# Designing a minibinder against an SgcJ/EcaC family oxidoreductase

The target is an SgcJ/EcaC family oxidoreductase from Nocardioides.

Target sequence: MVVLGLVAAALLAWAARGDDASAKPSSQPVVLSGDDATAAVDAAAKAAETIVAVSWQDYDQEVDEAAALMTQDFATKYRATAADIKDAFVADKTVVQARVVAQGVTHATRTEVQALVFLNQYISKDGGDTTYTPYRALVTVIHTQDGWVVSNLDTK

Starting binder: DFDFDDDDDYDYEYEFEYKVKYSDDDDDDDNYFILNLDLGVKASEDPFELAERYIKEFAEYLGVSIKNYKLLDKKLLKQ

Here is the predicted structure of the unmutated complex.
């Protein structure tokens, strides 16, 4: 069972669907400055990679590092989920690695960017064979004084 | 360890940037997205064919129809 990959993907998708009824499905062209949009998309992709990639050995630290990339509201939901699955994840000695293979902007304003991010997940348990799982995420980042932070993640 | 630095036996790694024009309900000529790809391939594989598969998948997730696409930038990261 792909427990943490499912936690990062499925529960974040659940949280995203519950929190934002204003997420518009229409694709709008990106007309804004390339520098700001590029930075936001890079932040979204790196955050998605960090959120998905977790090892049983450093579980609490990696949860803290991922949550630091999120808004407070989103981080609270993420931490609750991570706590719920921790015992199983650690007992299975699960390692999840992730590599972004595609990223693009789907919606952008000066303060909010939604990016579609394609990741390849690589999961092993107790040092066993690695299982490949493709993962696709719509990541919303908002611009704050601390930079771009993740406010929402939805999977398709 | 979380370091995923190139355990695969890829012969090449490419970064591509594409401009992908599409149509939706509005059929607006200004509809496009920029897609950045980071692809590892073996020497026997066509990186442009792999890129096209990702372009098509990306458009499918967005629910749009591709009109055309153009390679804007290519970087060979590993050989």
């Amino acid at each position: 069972m792909v427990v943490l990959g499912l936690v990062a993907a499925a529960l974040l998708a659940w949280a995203a669907r519950g929190d934002d009824a204003s997420a518009k499905p229409s694709s709008q062209p990106v007309v804004l400055s390339g520098d700001d949009a590029t930075a936001a998309v890079d932040a979204a992709a790196k955050a998605a990679e960090t959120i998905v990639a977790v090892s049983w050995q450093d579980y609490d630290q990696e949860v803290d590092e991922a949550a630091a990339l999120m808004t407070q509201d989103f981080a609270t939901k993420y931490r609750a989920t991570a706590a719920d699955i921790k015992d199983a994840f650690v007992a299975d000695k699960t390692v999840v690695q992730a590599r972004v293979v595609a990223q693009g902007v789907t919606h952008a304003t000066r303060t909010e960017v939604q990016a579609l991010v394609f990741l390849n997940q690589y999961i092993s348990k107790d040092g066993g064979d690695t299982t490949y799982t493709p993962y696709r995420a719509l990541v919303t980042v908002i611009h704050t004084q601390d930079g771009w932070v993740v406010s929402n993640l939805d999977t398709k | 360890d979380f370091d995923f630095d190139d355990d695969d036996d890829y012969d090449y790694e490419y970064e591509f940037e594409y401009k992908v024009k599409y149509s939706d309900d509005d059929d607006d000529d200004d509809n496009y997205f920029i897609l950045n790809l980071d692809l590892g391939v073996k020497a026997s594989e066509d990186p442009f064919e792999l890129a096209e598969r990702y372009i098509k998948e990306f458009a499918e997730y967005l629910g749009v129809s591709i009109k055309n696409y153009k390679l804007l930038d290519k970087k060979l990261l590993k050989q």

All structures and binding outcomes here are computer predictions, not measurements.

## Trial 1

Problem: The starting binder is the first template, the design to beat. How does it fare with I to K at position 34, L to N at position 37, D to A at position 38 and F to E at position 58?

Solution: It is predicted to bind far more weakly, with no reliable pose. Binder D38 loses the charge that pairs with target R99, and an acid replaces F58 beside the target's hydrophobic L116 and F118. Either could be costly.

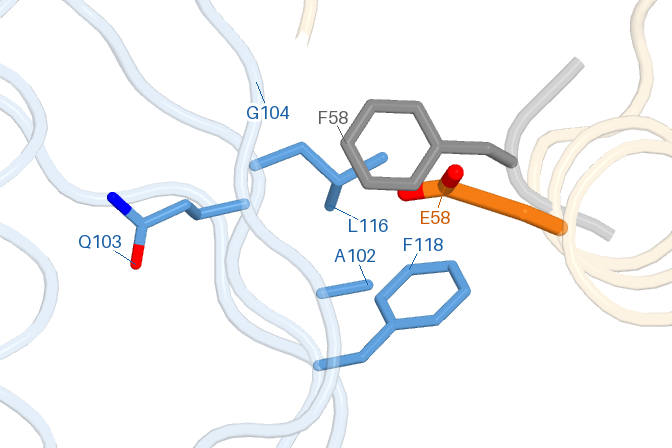
F to E at position 58, overlaid on the template's pose near target L116 and F118, with the old side chain gray, the new orange and target residues blue. Only one of the repeated predictions is pictured each time, with dashes for its possible hydrogen bonds; some don't hold up in repeat predictions, and the text doesn't count them.

## Trial 2

Problem: What follows from N to K at position 36 and L to V at position 37?

Solution: These strand swaps are expected to enhance affinity, and the variant becomes the template. Binder K36 keeps the backbone hydrogen bond to target Q103 and adds a salt bridge to target D42, a plausible benefit. V37, like leucine, rests against target A102.

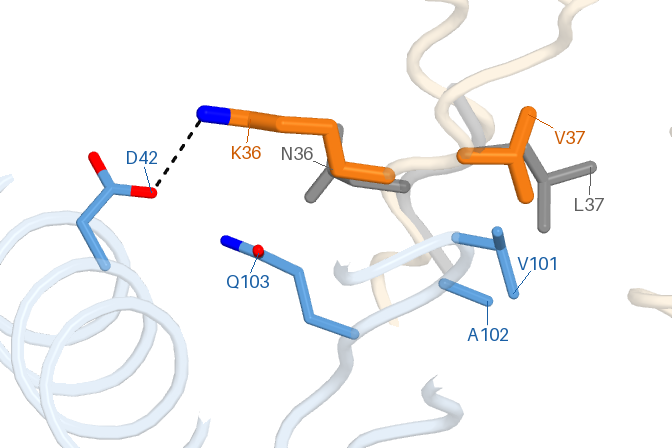
N to K at position 36 and L to V at position 37, with target D42, A102 and Q103.

## Trial 3

Problem: What about F to Y at position 4, D to Q at position 24, Y to M at position 32 and E to Q at position 57?

Solution: Predicted binding is much weaker. The binder's loop residue 4 loses target Q97, R99 and Y122, and neutral Q57 gives up the salt bridge to target R136. Neither loss is tested alone.

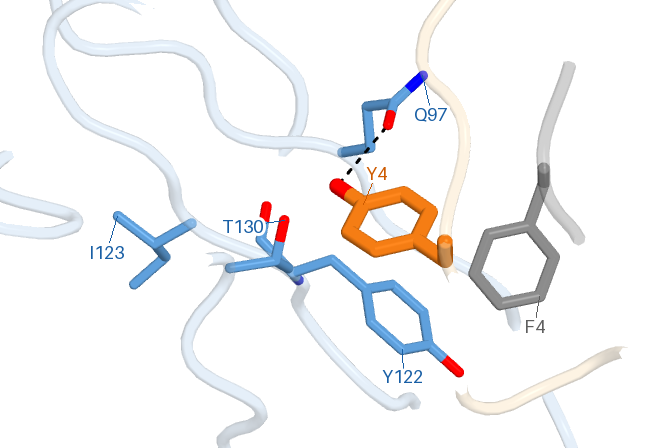
F to Y at position 4, overlaid on the new pose near target Q97 and Y122.

## Trial 4

Problem: How do K to R at position 36 and D to H at position 38 affect binding?

Solution: Expected affinity is essentially unchanged, so the template stays. Binder R36 still pairs with target D42. H38 loses the salt bridge to target R99 but keeps the backbone bond to target V101, suggesting that this bridge is dispensable here.

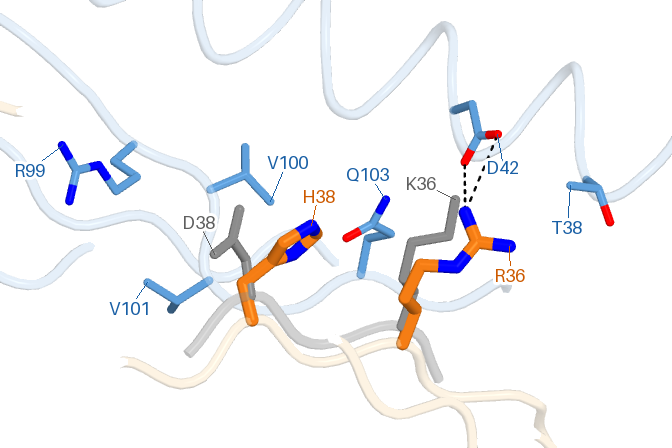
K to R at position 36 and D to H at position 38, with target D42, R99 and V101.

## Trial 5

Problem: What comes of D to S at position 5, D to W at position 7, L to F at position 35 and Y to F at position 61?

Solution: This variant is predicted to bind more tightly and becomes the template. In the binder's loop, W7 newly reaches target Q97 and Y122, while S5 makes no lasting contact. On the strand, F35 covers target A102, Q103 and G104, which leucine only grazes, and reaches target F118. On the helix, F61 keeps target L116 and trades target K156 for T106 and L138. All three rings may help by burying more surface.

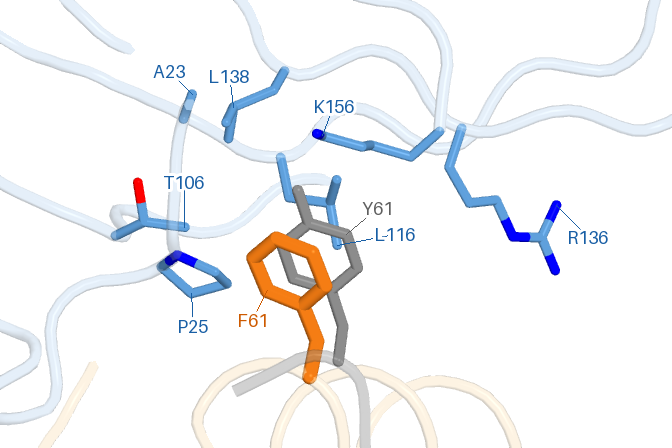
Y to F at position 61, with target T106, L116 and L138.

## Trial 6

Problem: What happens with S to T at position 23, V to A at position 37, F to H at position 58 and F to Y at position 61?

Solution: The swaps are expected to reduce affinity sharply. Binder H58 hydrogen-bonds to the target's V105 backbone but loses target T106, and W7 loses target Q97. A37 and Y61 keep the same partners, so contacts hardly explain so large a drop.

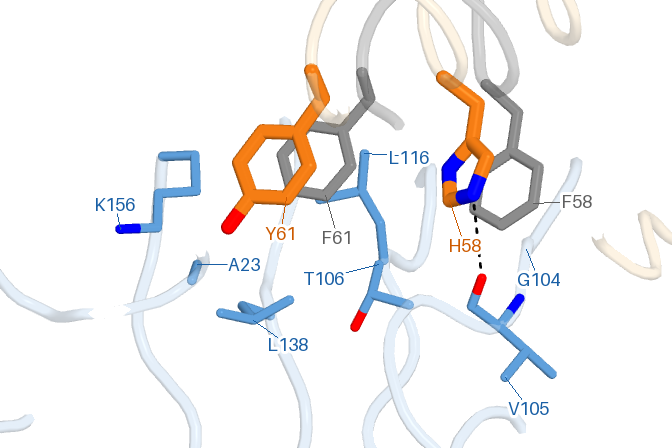
F to H at position 58 and F to Y at position 61, with target V105, T106 and L116.

## Trial 7

Problem: How does the template respond to Y to S at position 32, F to A at position 58 and L to V at position 62?

Solution: Much weaker binding is predicted. The binder's smaller A58 and V62 only skim the target's T106, L116 and F118 patch, probably leaving it underfilled. The binder shifts, and its K36 parts from target D42.

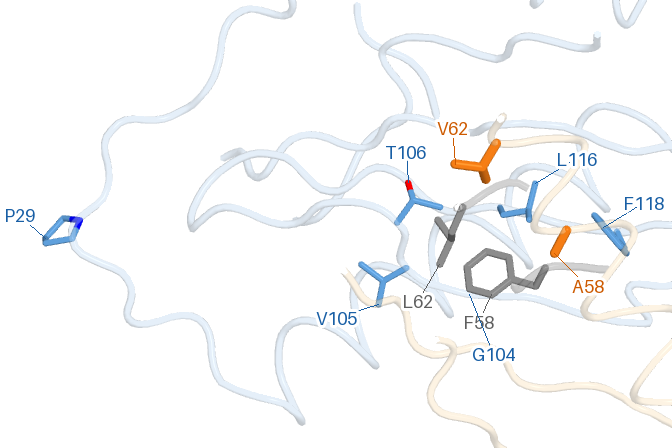
F to A at position 58 and L to V at position 62, with target T106, L116 and F118.

## Trial 8

Problem: What do Y to W at position 22 and F to P at position 35 do?

Solution: They are expected to reduce affinity greatly. Binder W22 still meets target P29, but P35 loses almost all of phenylalanine's packing. Proline also lacks a backbone NH and may distort the strand.

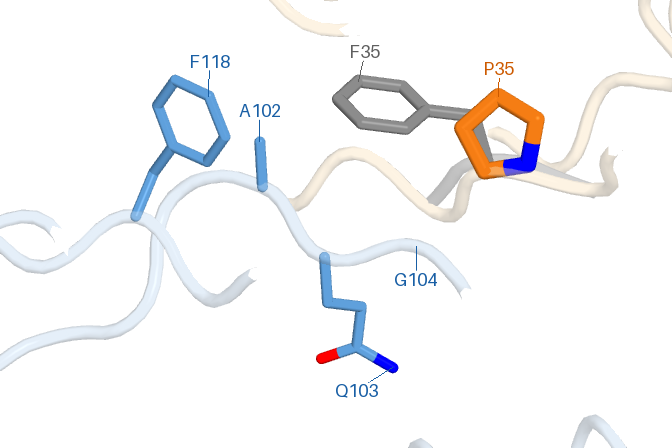
F to P at position 35, with target A102, Q103, G104 and F118.

## Trial 9

Problem: What results from F to Y at position 2, E to A at position 57 and F to H at position 58?

Solution: Tighter binding is predicted, making this the template. Binder A57 stays against target F118 without the salt bridge to target R136, and Y2 makes no lasting contact. H58 loses target T106 but still covers target G104, L116 and F118, adding a hydrogen bond to the target's V105 backbone. A polar ring may suit this spot, though the same swap appears in trial 6, so the accompanying swaps evidently matter.

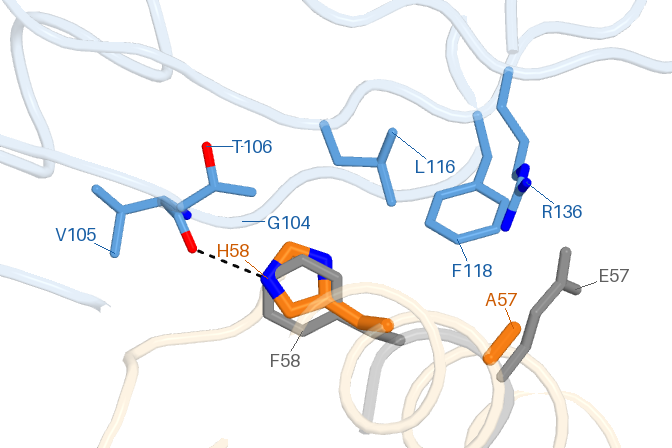
E to A at position 57 and F to H at position 58, with target V105, F118 and R136.

## Trial 10

Problem: What about E to Y at position 13, F to I at position 35 and K to I at position 36?

Solution: Predicted affinity falls steeply, and no dependable pose emerges. The swaps remove the binder charges that pair with target R99 and D42, along with the ring over target G104. Any of these could contribute.

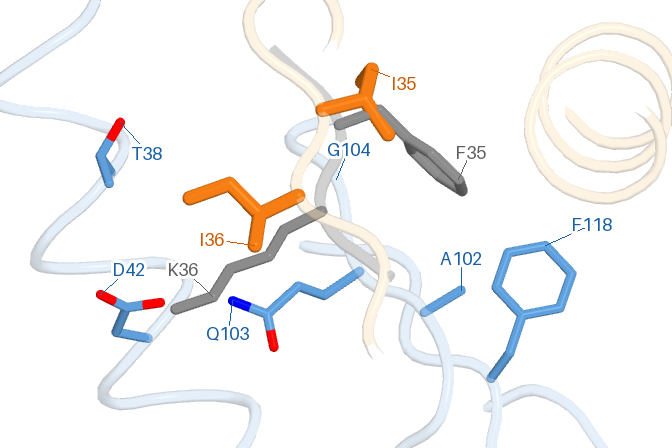
F to I at position 35 and K to I at position 36, overlaid on the template's pose near target D42 and G104.

## Trial 11

Problem: How do F to R at position 4, Y to I at position 22, F to L at position 35 and H to V at position 58 fare?

Solution: The variant is predicted to bind far more weakly, and its placement is uncertain. The template's F35 and H58 both cover target G104 and F118. Glycine leaves room that smaller side chains may fail to fill.

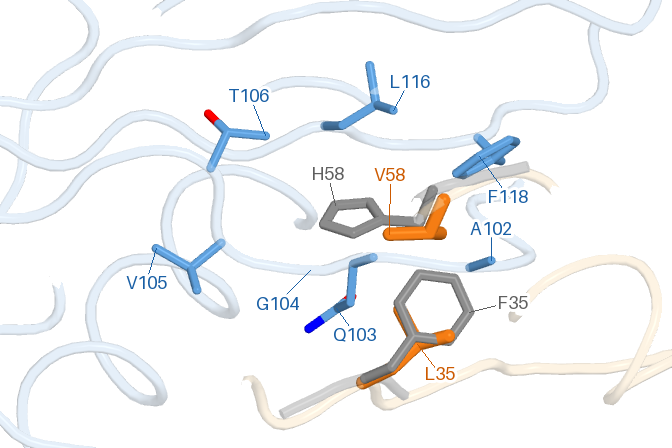
F to L at position 35 and H to V at position 58, overlaid on the template's pose near target G104 and F118.

## Trial 12

Problem: What follows from W to D at position 7, K to N at position 36 and H to F at position 58?

Solution: Restoring these starting residues is expected to reduce affinity greatly. The binder regains a contact with target T106, which apparently cannot offset losing W7's packing, the salt bridge to target D42 and the hydrogen bond to target V105.

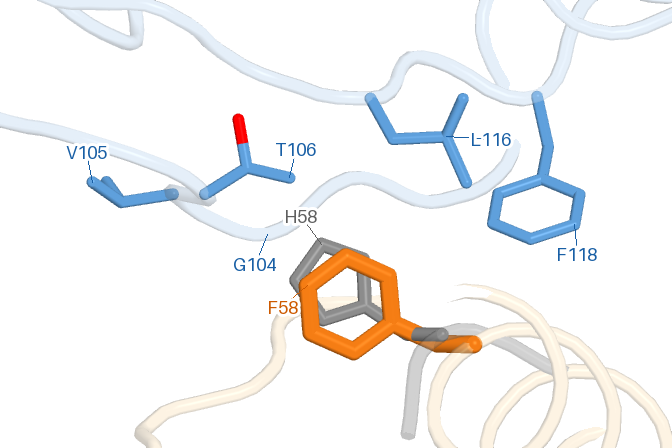
H to F at position 58, with target V105, T106 and F118.

## Trial 13

Problem: What happens with F to M at position 35 and F to K at position 61?

Solution: Modelled binding is far weaker, with no trustworthy pose. Flexible chains replace two binder rings, and lysine would bring a charge to the target's hydrophobic L116 and L138, near its positive K156, probably a poor match.

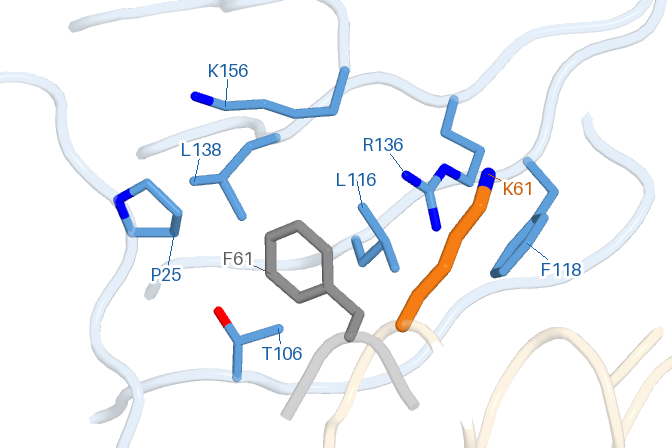
F to K at position 61, overlaid on the template's pose near target L116, L138 and K156.

## Trial 14

Problem: What comes of W to N at position 7, E to Q at position 13, V to L at position 37 and H to D at position 58?

Solution: Expected affinity drops sharply, and the binder cannot be placed reliably. It loses its loop tryptophan and a charge facing target R99. As in trial 1, an acid at 58 may be costly to bury.

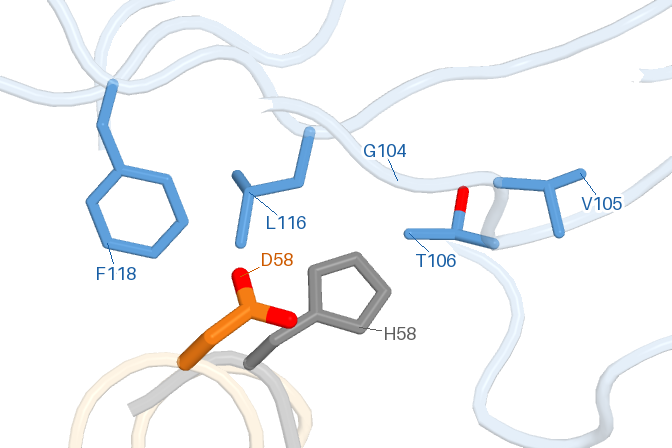
H to D at position 58, overlaid on the template's pose near target L116 and F118.

## Trial 15

Problem: How do K to R at position 36 and A to G at position 57 affect binding?

Solution: The variant is predicted to bind much more weakly. Binder R36 keeps lysine's contacts, but G57 only brushes target F118, and the pose moves. Since arginine is tolerated in trial 4, glycine, which tends to destabilize helices, is the likelier cause.

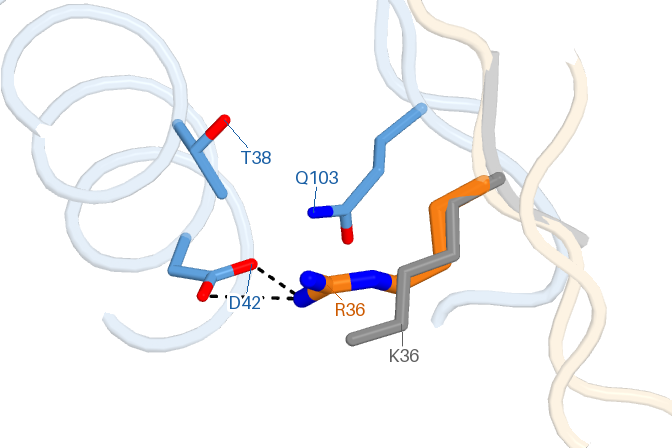
K to R at position 36, with target T38, D42 and Q103.

## Trial 16

Problem: What do D to E at position 3 and D to K at position 24 do?

Solution: Predicted affinity stays about level, and the template is kept. Both loop positions lie outside the main interface, with binder K24 merely grazing target Q28. Binder D38 loses a backbone hydrogen bond to target R99 at no apparent cost.

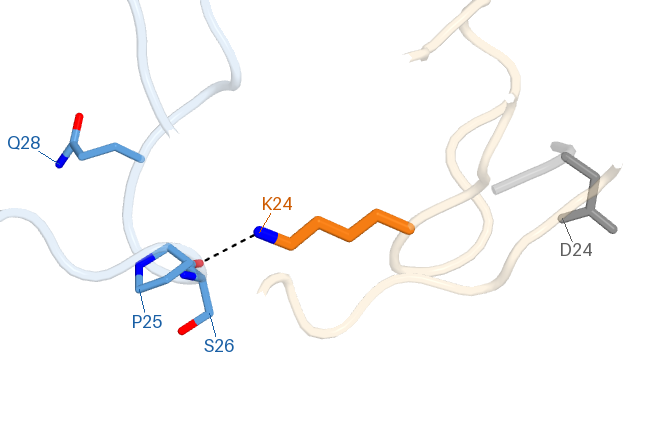
D to K at position 24, overlaid on the new pose near target Q28.

## Trial 17

Problem: What results from F to L at position 4, D to E at position 8, F to Y at position 61 and L to F at position 62?

Solution: Far weaker binding is predicted, without a convincing pose. In the template, D8 hydrogen-bonds to target Y122, while F61 and L62 share target T106. Larger side chains may disturb these fits.

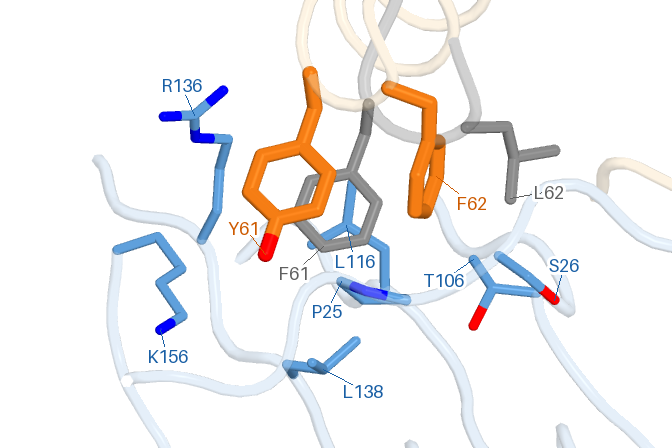
F to Y at position 61 and L to F at position 62, overlaid on the template's pose near target T106 and L116.

## Trial 18

Problem: What about F to L at position 33, F to M at position 35 and Y to H at position 54?

Solution: These swaps are expected to reduce affinity greatly, and the pose is unresolved. The template's F33 hardly reaches the target, but its F35 and Y54 both press on target A102 and F118, so replacing those two probably matters more.

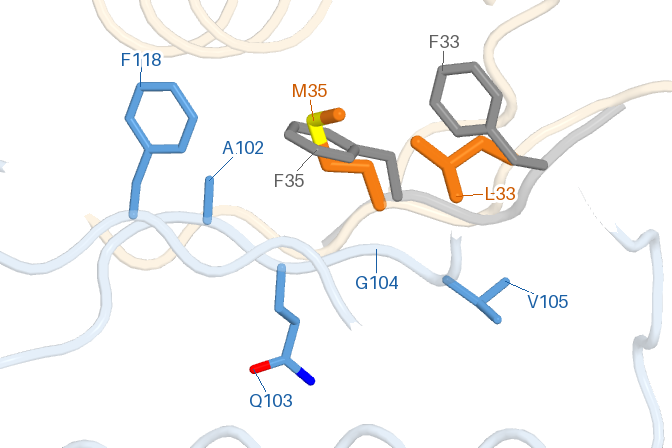
F to L at position 33 and F to M at position 35, overlaid on the template's pose near target V105 and F118.

## What the target wants

The best design comes from trial 9 and carries the swaps of trials 2, 5 and 9. It is predicted to bind far more tightly than the start, with a confidently modelled interface.

Final binder: DYDFSDWDDYDYEYEFEYKVKYSDDDDDDDNYFIFKVDLGVKASEDPFELAERYIKAHAEFLGVSIKNYKLLDKKLLKQ

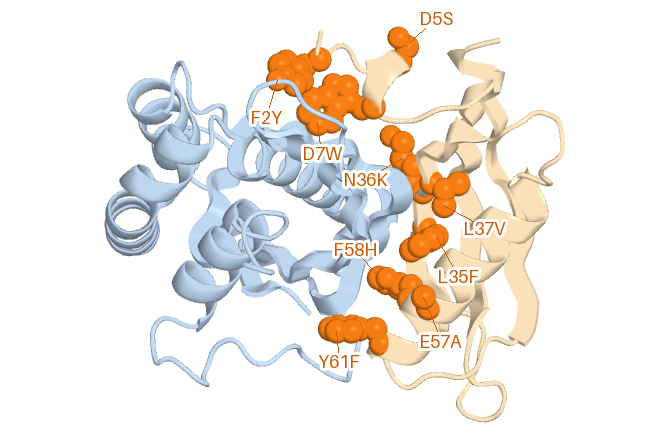
The final complex, with the target pale blue, the binder pale orange and side chains that differ from the start as orange spheres.

The predictions favor a binder strand whose backbone pairs with target V101 and Q103, with phenylalanine at 35, a positive side chain at 36 for target D42, and valine at 37. Binder acids at 13 and 38 meet target R99, though the charge at 38 appears optional.

On the binder's helix, they favor tyrosine at 54, alanine at 57, a histidine or phenylalanine ring at 58, phenylalanine at 61 and leucine at 62, covering the target surface around T106, L116, F118 and L138. In the binder's loop, W7 and D8 add packing and a hydrogen bond at target Y122.

Although the swaps are only tested in groups, the predictions argue against non-aromatic residues at binder position 35, glycine at 57, small or acidic residues at 58, and lysine or tyrosine at 61.